# Side-chain replacements in a nanobody against ribosomal protein bS6

Our target was the small ribosomal subunit protein bS6 from Thermus thermophilus.

Target sequence: MRRYEVNIVLNPNLDQSQLALEKEIIQRALENYGARVEKVEELGLRRLAYPIAKDPQGYFLWYQVEMPEDRVNDLARELRIRDNVRRVMVVKSQEPFLANA

Starting nanobody, numbered sequentially along the chain: QVQLVESGGGLVQPGGSLRLSCAASGFASLPGFPRYMGWFRQAPGQGLEAVAAINVLSGSTYYADSVKGRFTISRDNSKNTLYLQMNSLRAEDTAVYYCAAQVLVFSESPTFEFYWGQGTLVTVSS

Computed backbone of the complex, before any changes:
């Protein structure tokens, strides 16, 4: 078990019920892969550096989880199956800030 | 445009205290979101050293071993201002201190981008 940050970019054009469905599916996938959700931040619409699927924005979600490290790649692949999930990036929460400086 | 502006540096005697501030602006125009903010330092003739960092979303903190128990990083959520409280200062804490932000950017490939202030000098000398 290690701490991870799960970063998700959704289709920016979802209505409230579509967004709620995608968030519920994400929560179920996290649970199925043994992730314990410690915090969720719904960052909302933000600009992209380059358009994804011709959209200049994405809808950003952030999850802090504790989960088995050997399940992380499978979780990421599962999350990417949904058409409305445009990007998934999972990073270790404990990775040193300086390691990328 | 992102700006990070440090203040609070100066000359202090060993055992003294200083509080560094970093005013941050312009993140709303970035393609992505800030993940970490922190303080780095560079002593004369030495490489860059991470001092302290805070995860912008979780509030989790990190400290270099050399400053644990003496330094405290914090952030004012309403003012987008980062602080470093430095207590029990020692001569080896003498350095230029930089405020930095790590931003997760989604483009064709997710990447980390770093934004830096210009630095503030801290001198600890008797």
């Amino acid at each position: 078990m290690r701490r991870y940050e799960v970063n998700i970019v959704l289709n920016p054009n979802l209505d409230q019920s579509q967004l709620a469905l995608e968030k519920e599916i994400i929560q179920r996938a996290l649970e199925n892969y043994g992730a314990r959700v410690e915090k969720v931040e719904e960052l909302g619409l933000r600009r992209l550096a380059y358009p994804i699927a011709k959209d200049p924005q994405g809808y950003f979600l952030w999850y802090q989880v504790e989960m088995p490290e050997d399940r992380v790649n499978d979780l990421a692949r599962e999350l990417r199956i949904r058409d409305n999930v445009r990007r998934v990036m999972v990073v270790k929460s404990q990775e040193p800030f300086l390691a990328n400086a | 445009q992102v700006q990070l502006v440090e203040s609070g540096g100066g000359l202090v005697q060993p055992g003294g205290s200083l509080r560094l501030s970093c005013a941050a602006s312009g993140f709303a125009s970035l393609p992505g979101f800030p993940r970490y903010m922190g303080w780095f330092r560079q002593a004369p003739g030495q490489g860059l050293e991470a001092v302290a960092a805070i995860n912008v979303l979780s509030g989790s903190t990190y400290y270099a071993d050399s400053v644990k128990g003496r330094f405290t990083i914090s952030r004012d959520n309403s003012k987008n201002t980062l602080y470093l409280q430095m207590n029990s200062l020692r001569a080896e804490d003498t350095a230029v201190y930089y405020c930095a932000a790590q931003v997760l950017v989604f483009s064709e490939s997710p990447t980390f981008e770093f934004y830096w202030g210009q630095g503030t000098l801290v001198t600890v000398s008797s």

All the structures and binding effects here were computed, not measured in a laboratory.

## Trial 1: Y36→F

We began in CDR1 with Y36→F, which scored level with the starting design. Removing the hydroxyl cost a hydrogen bond to the backbone of target S93, and the ring moved from target F97 to Q94 and L98. That bond appeared dispensable, but Y36 stayed.

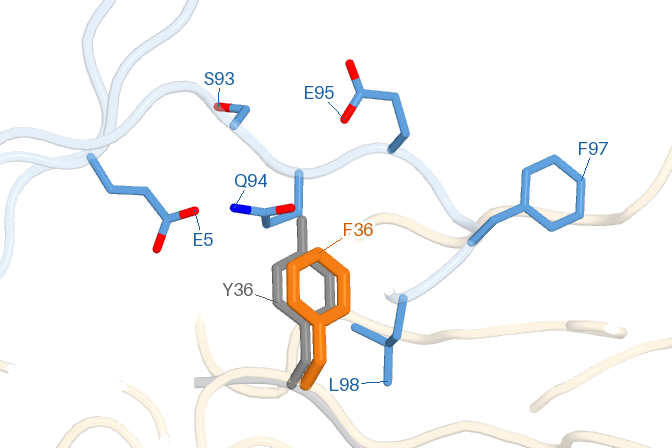
Y36→F, with the old side chain gray, the new one orange, and target residues including S93, F97 and L98 blue. Only one of the repeated predictions is pictured each time, with dashes for its possible hydrogen bonds; only those that persist from model to model count as bonds in the text.

## Trial 2: F33→Y

F33→Y, also in CDR1, was predicted to improve binding. Phenylalanine had rested against target L43, R46, F60 and W62. Tyrosine kept L43 and F60 and added a hydrogen bond to target N7, so its hydroxyl probably supplied a polar partner at the edge of a hydrophobic patch. This became the working design.

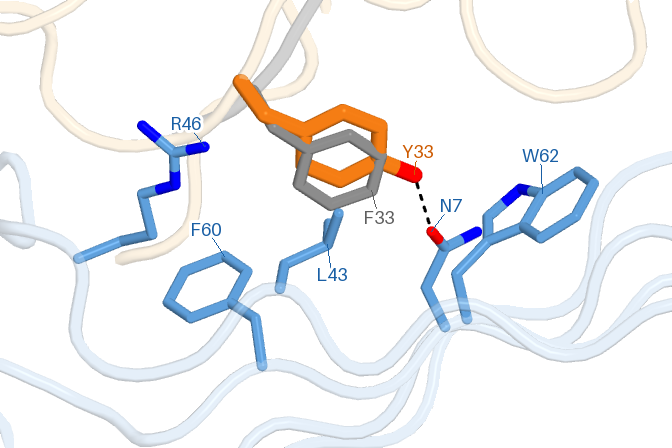
F33→Y among target N7, L43, R46, F60 and W62.

## Trial 3: F114→H

In CDR3, F114→H left predicted binding about the same. Phenylalanine had touched F97 and N100 in the target's terminal helix, whereas the smaller, more polar histidine met L98 and A101. One set of contacts seemingly substituted for the other, and we kept F114.

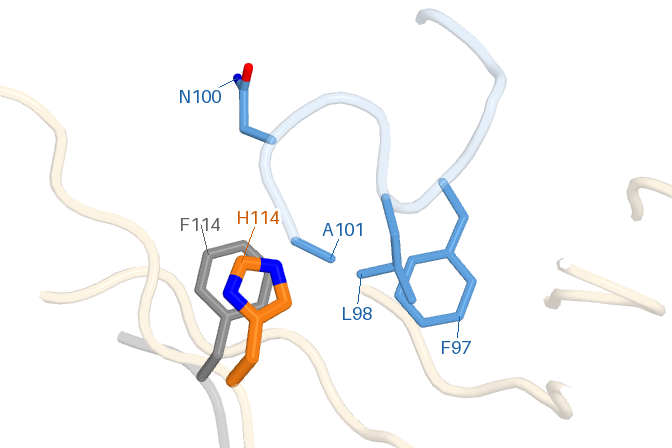
F114→H beside target F97, L98, N100 and A101.

## Trial 4: F112→L

Nearby, F112→L came out even in the prediction. The aromatic ring had covered M89 and V91 on a target strand, while leucine only grazed target P96. New contacts from the binder's CDR1 may have offset the loss. F112 remained.

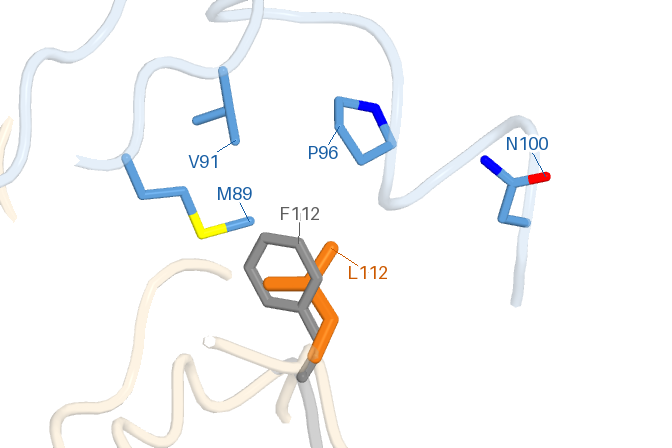
F112→L with target M89, V91 and P96.

## Trial 5: F106→I

F106→I, in CDR3, was expected to enhance affinity. Isoleucine retained target V9, F60 and R87, but in this model gave up N7, M89 and a backbone hydrogen bond with A49. Why would less contact help? Perhaps the compact, branched side chain let neighboring loops settle, since binder F27 and Y33 both gained contact with target R46. We carried I106 forward.

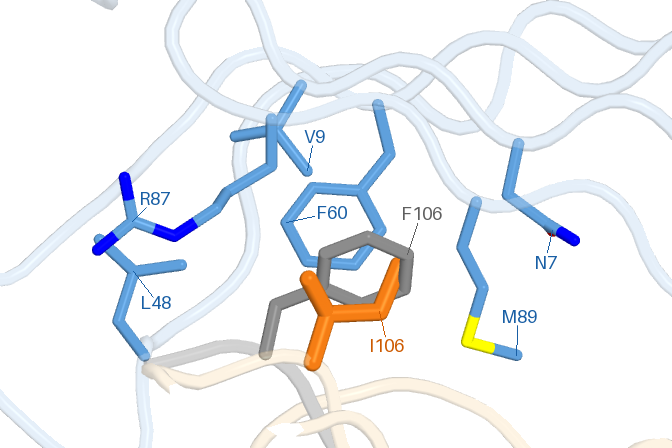
F106→I among target V9, F60, R87 and M89.

## Trial 6: Y62→H

Over in CDR2, Y62→H scored alongside the working design. Tyrosine had only brushed target L98; histidine hydrogen-bonded to target E95 and lay against P96. However, the pose shifted, and binder G32, Y33 and Y36 each lost a contact. The gains and losses plausibly cancelled, and Y62 stayed.

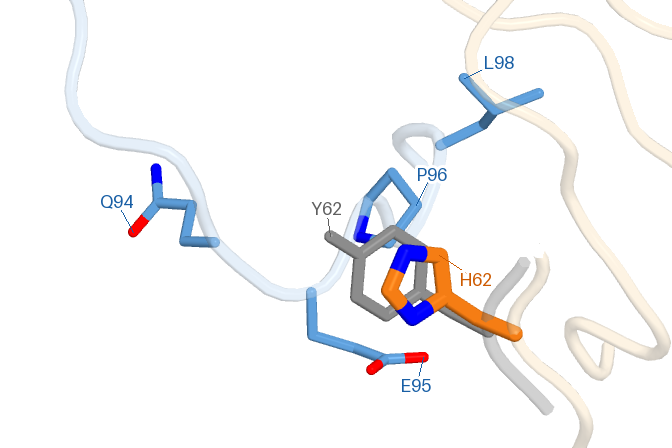
Y62→H near target E95, P96 and L98.

## Trial 7: V56→T/S107→G/E108→Y

The combination V56→T/S107→G/E108→Y was predicted to boost binding. In CDR2, position 56 had no consistent target contact with either residue. In CDR3, S107 had touched target Y50 and made a backbone hydrogen bond to R87, whereas glycine only skimmed them. Binder E108 had hardly reached R87, but tyrosine settled against Y50.

That aromatic pairing may have helped, though the trial could not separate the replacements. All three entered the working design.

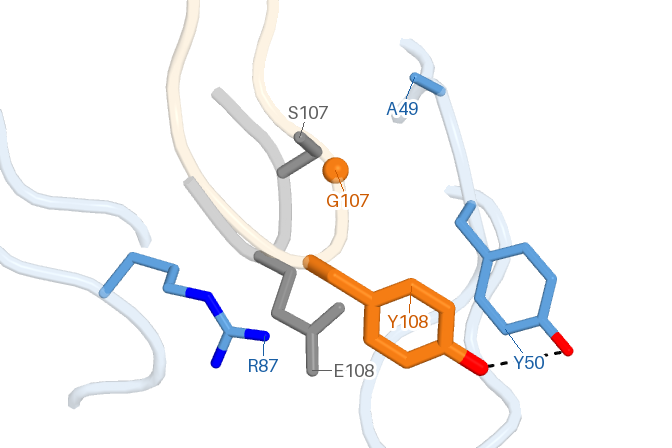
S107→G/E108→Y beside target A49, Y50 and R87.

## Trial 8: G107→S

Restoring serine with G107→S made little difference to predicted affinity. Both residues met the target only lightly, around R87. This suggested that the preceding gain owed more to binder T56, Y108 or both than to glycine. We continued with G107.

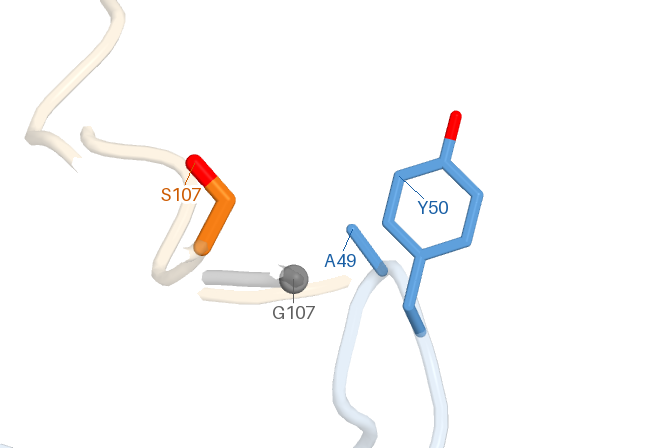
G107→S near target A49 and Y50.

## Trial 9: V103→A

V103→A, in CDR3, came out ahead in the prediction. Neither side chain held a persistent contact with the target, so contacts did not explain the result. A smaller residue might have eased the loop's own packing. A103 joined the working design.

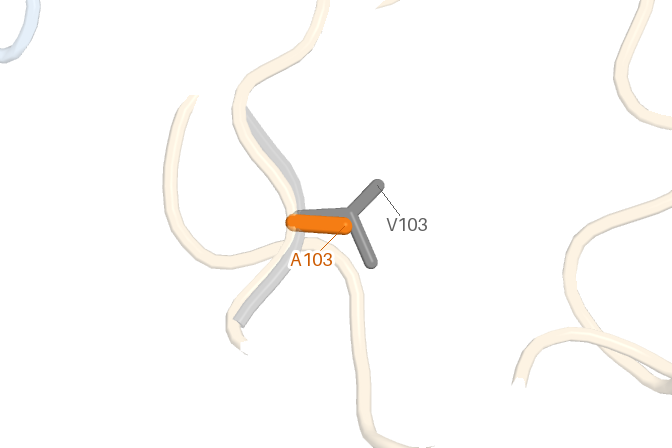
V103→A, with no target residue close enough to draw.

## Trial 10: Y108→P

Y108→P probably scored below the working design, though with some doubt. By now, Y108 was modelled with a backbone hydrogen bond to target R87. Proline touched target Y50, but that bond disappeared, as did one from binder G107 to R87. Proline's ring restricts the backbone and may have bent this stretch unfavorably. We retained Y108.

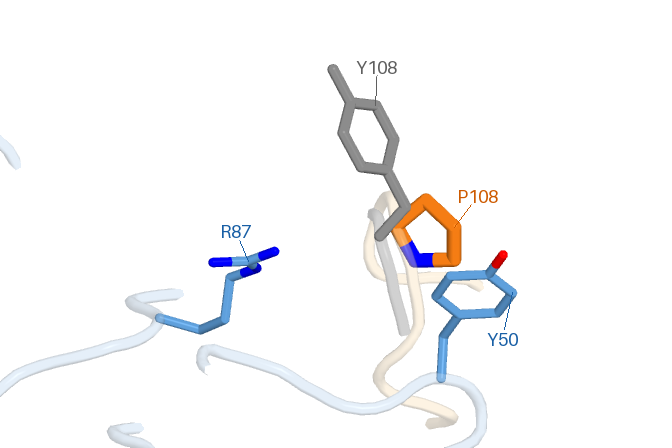
Y108→P with target Y50 and R87.

## Trial 11: L30→W

Back in CDR1, L30→W was predicted to impair binding severely. Leucine had made only glancing contact with target R46 and R47, yet with tryptophan the binder could not be placed reliably. The bulky ring may have disturbed a loop whose backbone bonded to those arginines, but the uncertain structure could not show this. L30 stayed.

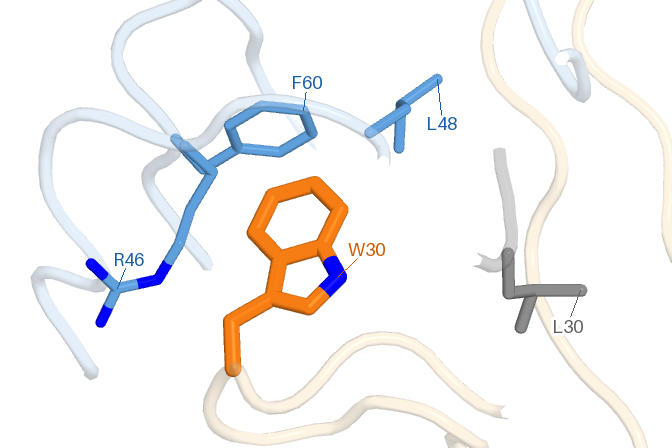
L30→W near target R46, L48 and F60, with the old binder superimposed on the new pose.

## Trial 12: S109→E

S109→E, in CDR3, scored slightly above the working design. Neither residue engaged the target consistently, leaving no direct contact to credit. The negative charge might have suited a loop lying near target R87. We adopted E109.

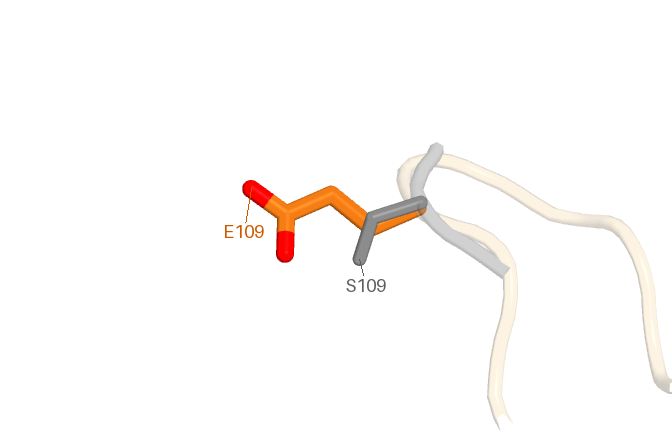
S109→E, with no target residue within drawing range.

## Trial 13: I106→F

The reversal I106→F was expected to reduce affinity. This time both residues made the backbone hydrogen bond with target A49, and both touched V9, F60 and R87. Phenylalanine exchanged target L48 for M89, while binder F112 lost M89 and binder Y36 and Q102 lost target F97. Again, the smaller hydrophobe seemed to fit better with the rest of the interface, and I106 remained.

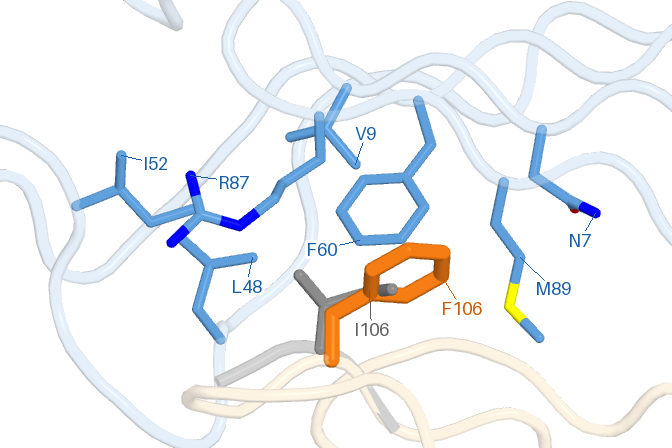
I106→F among target V9, L48, F60, R87 and M89.

## Trial 14: F114→Y

With F114→Y, predicted binding was essentially unchanged. Tyrosine kept target F97 but let go of N100 and A101, while binder framework residue F40 picked up N100. As with histidine, this helix appeared to tolerate a different ring. We kept F114.

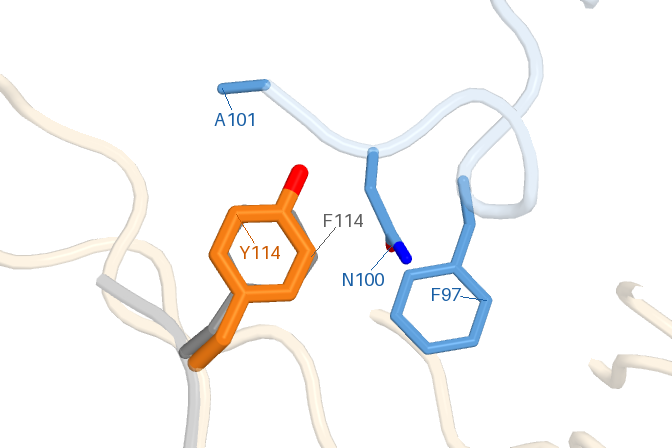
F114→Y beside target F97, N100 and A101.

## Trial 15: F112→I

F112→I was predicted to diminish binding. Isoleucine lost the contacts with target M89 and V91, and binder F114 came away from target F97. Remember that leucine had also lost M89 and V91, without penalty, so that loss alone was an incomplete explanation. Isoleucine's branching near the backbone, or the intervening changes in CDR3, may have mattered. F112 stayed.

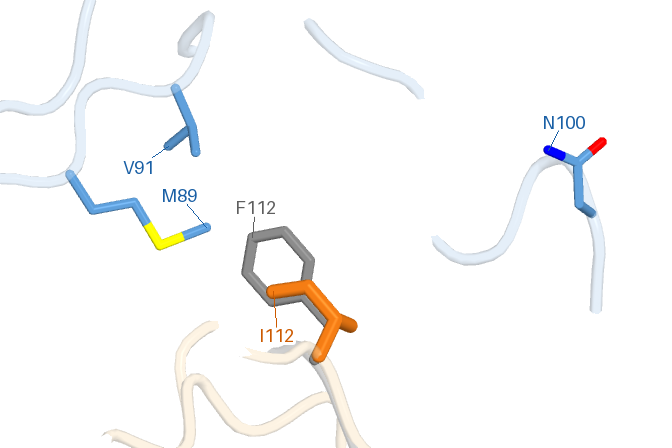
F112→I with target M89, V91 and N100.

## Trial 16: I106→E

I106→E came out far behind in the prediction. Isoleucine had nestled among target V9, L48, F60 and R87; glutamate yielded no trustworthy arrangement of the complex. Despite the nearby arginine, burying a charge in this largely hydrophobic patch was probably too costly. We retained I106.

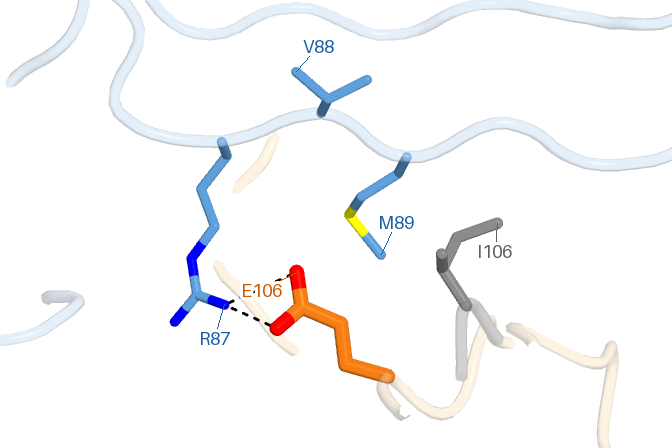
I106→E near target R87, V88 and M89, with the old binder overlaid on the new pose.

## Trial 17: Y33→F/I106→F/Y108→P

Together, Y33→F/I106→F/Y108→P scored far below the working design. Binder position 33 lost its hydrogen bond to target N7, position 106 lost target L48, and position 108 traded its backbone bond to target R87 for contact with Y50. The direction agreed with the earlier single replacements, although none could take the blame alone. None was kept.

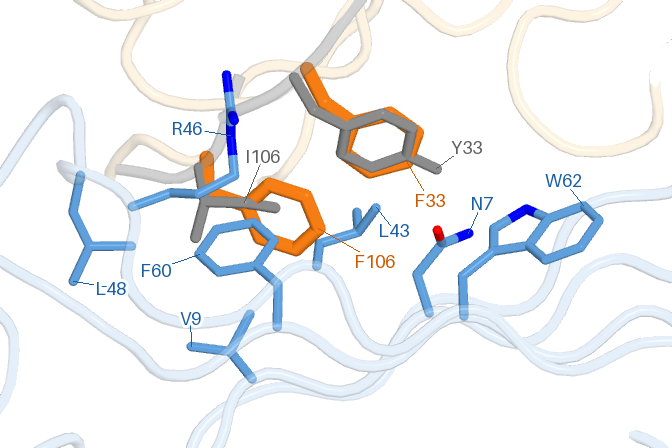
Y33→F/I106→F among target N7, V9, L43, L48 and F60.

## Trial 18: S58→L

In CDR2, S58→L was predicted to impair binding. Serine had rested on target W62, and leucine reached Q64 as well. Meanwhile, binder Y36, F40 and A53 all lost target F97. The added bulk may have bought local contact at the expense of the grip on the terminal helix. S58 remained.

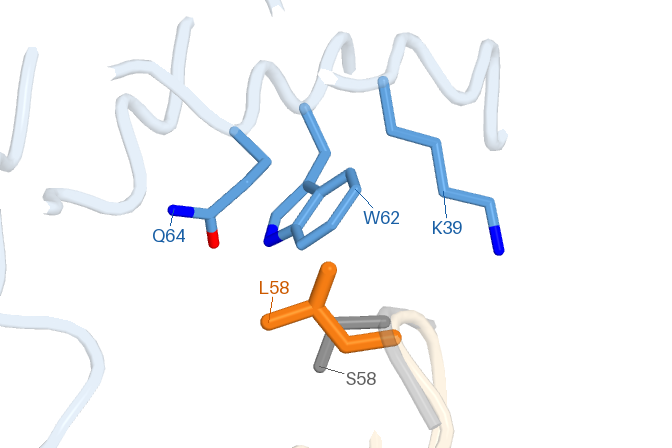
S58→L beside target K39, W62 and Q64.

## The final design: F33→Y/V56→T/V103→A/F106→I/S107→G/E108→Y/S109→E

The working design from trial 12 was the best overall. It scored far above the starting nanobody, and its interface was predicted with confidence.

Final sequence: QVQLVESGGGLVQPGGSLRLSCAASGFASLPGYPRYMGWFRQAPGQGLEAVAAINTLSGSTYYADSVKGRFTISRDNSKNTLYLQMNSLRAEDTAVYYCAAQALVIGYEPTFEFYWGQGTLVTVSS

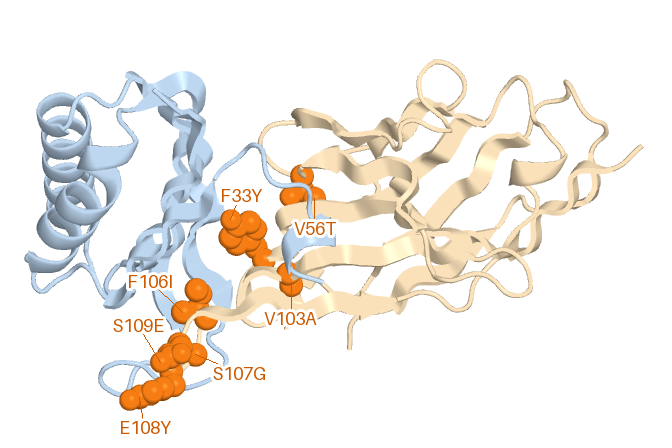
The final complex, with the target pale blue, the binder pale orange, and side chains that differ from the start as orange spheres.

So what did this target want from a binder? On its sheet, the predictions favored hydrophobic packing with well-placed polar partners: tyrosine at binder position 33, covering target L43 and F60 while bonding to N7, and compact isoleucine at 106, against target V9, L48 and F60. Binder L57 lay against target L43 and W62, and binder L104, P110 and F112 gathered around target M89.

Around that core, the CDR1 backbone bonded to target R46 and R47, the backbone of binder Y108 to target R87, and binder R35 and N55, both untested, to target E5. Binder Y36, F40, A53, Q102 and F114 surrounded target F97, with alternative rings tolerated at 36 and 114. Away from direct contact, the predictions preferred alanine at binder position 103 and, slightly, glutamate at 109.

They argued most strongly against glutamate at binder position 106 and tryptophan at 30. They also disfavored phenylalanine at 106, leucine at 58, isoleucine at 112 and probably proline at 108. A side chain that reached more of the target was not necessarily favored, especially when the rest of the interface gave way.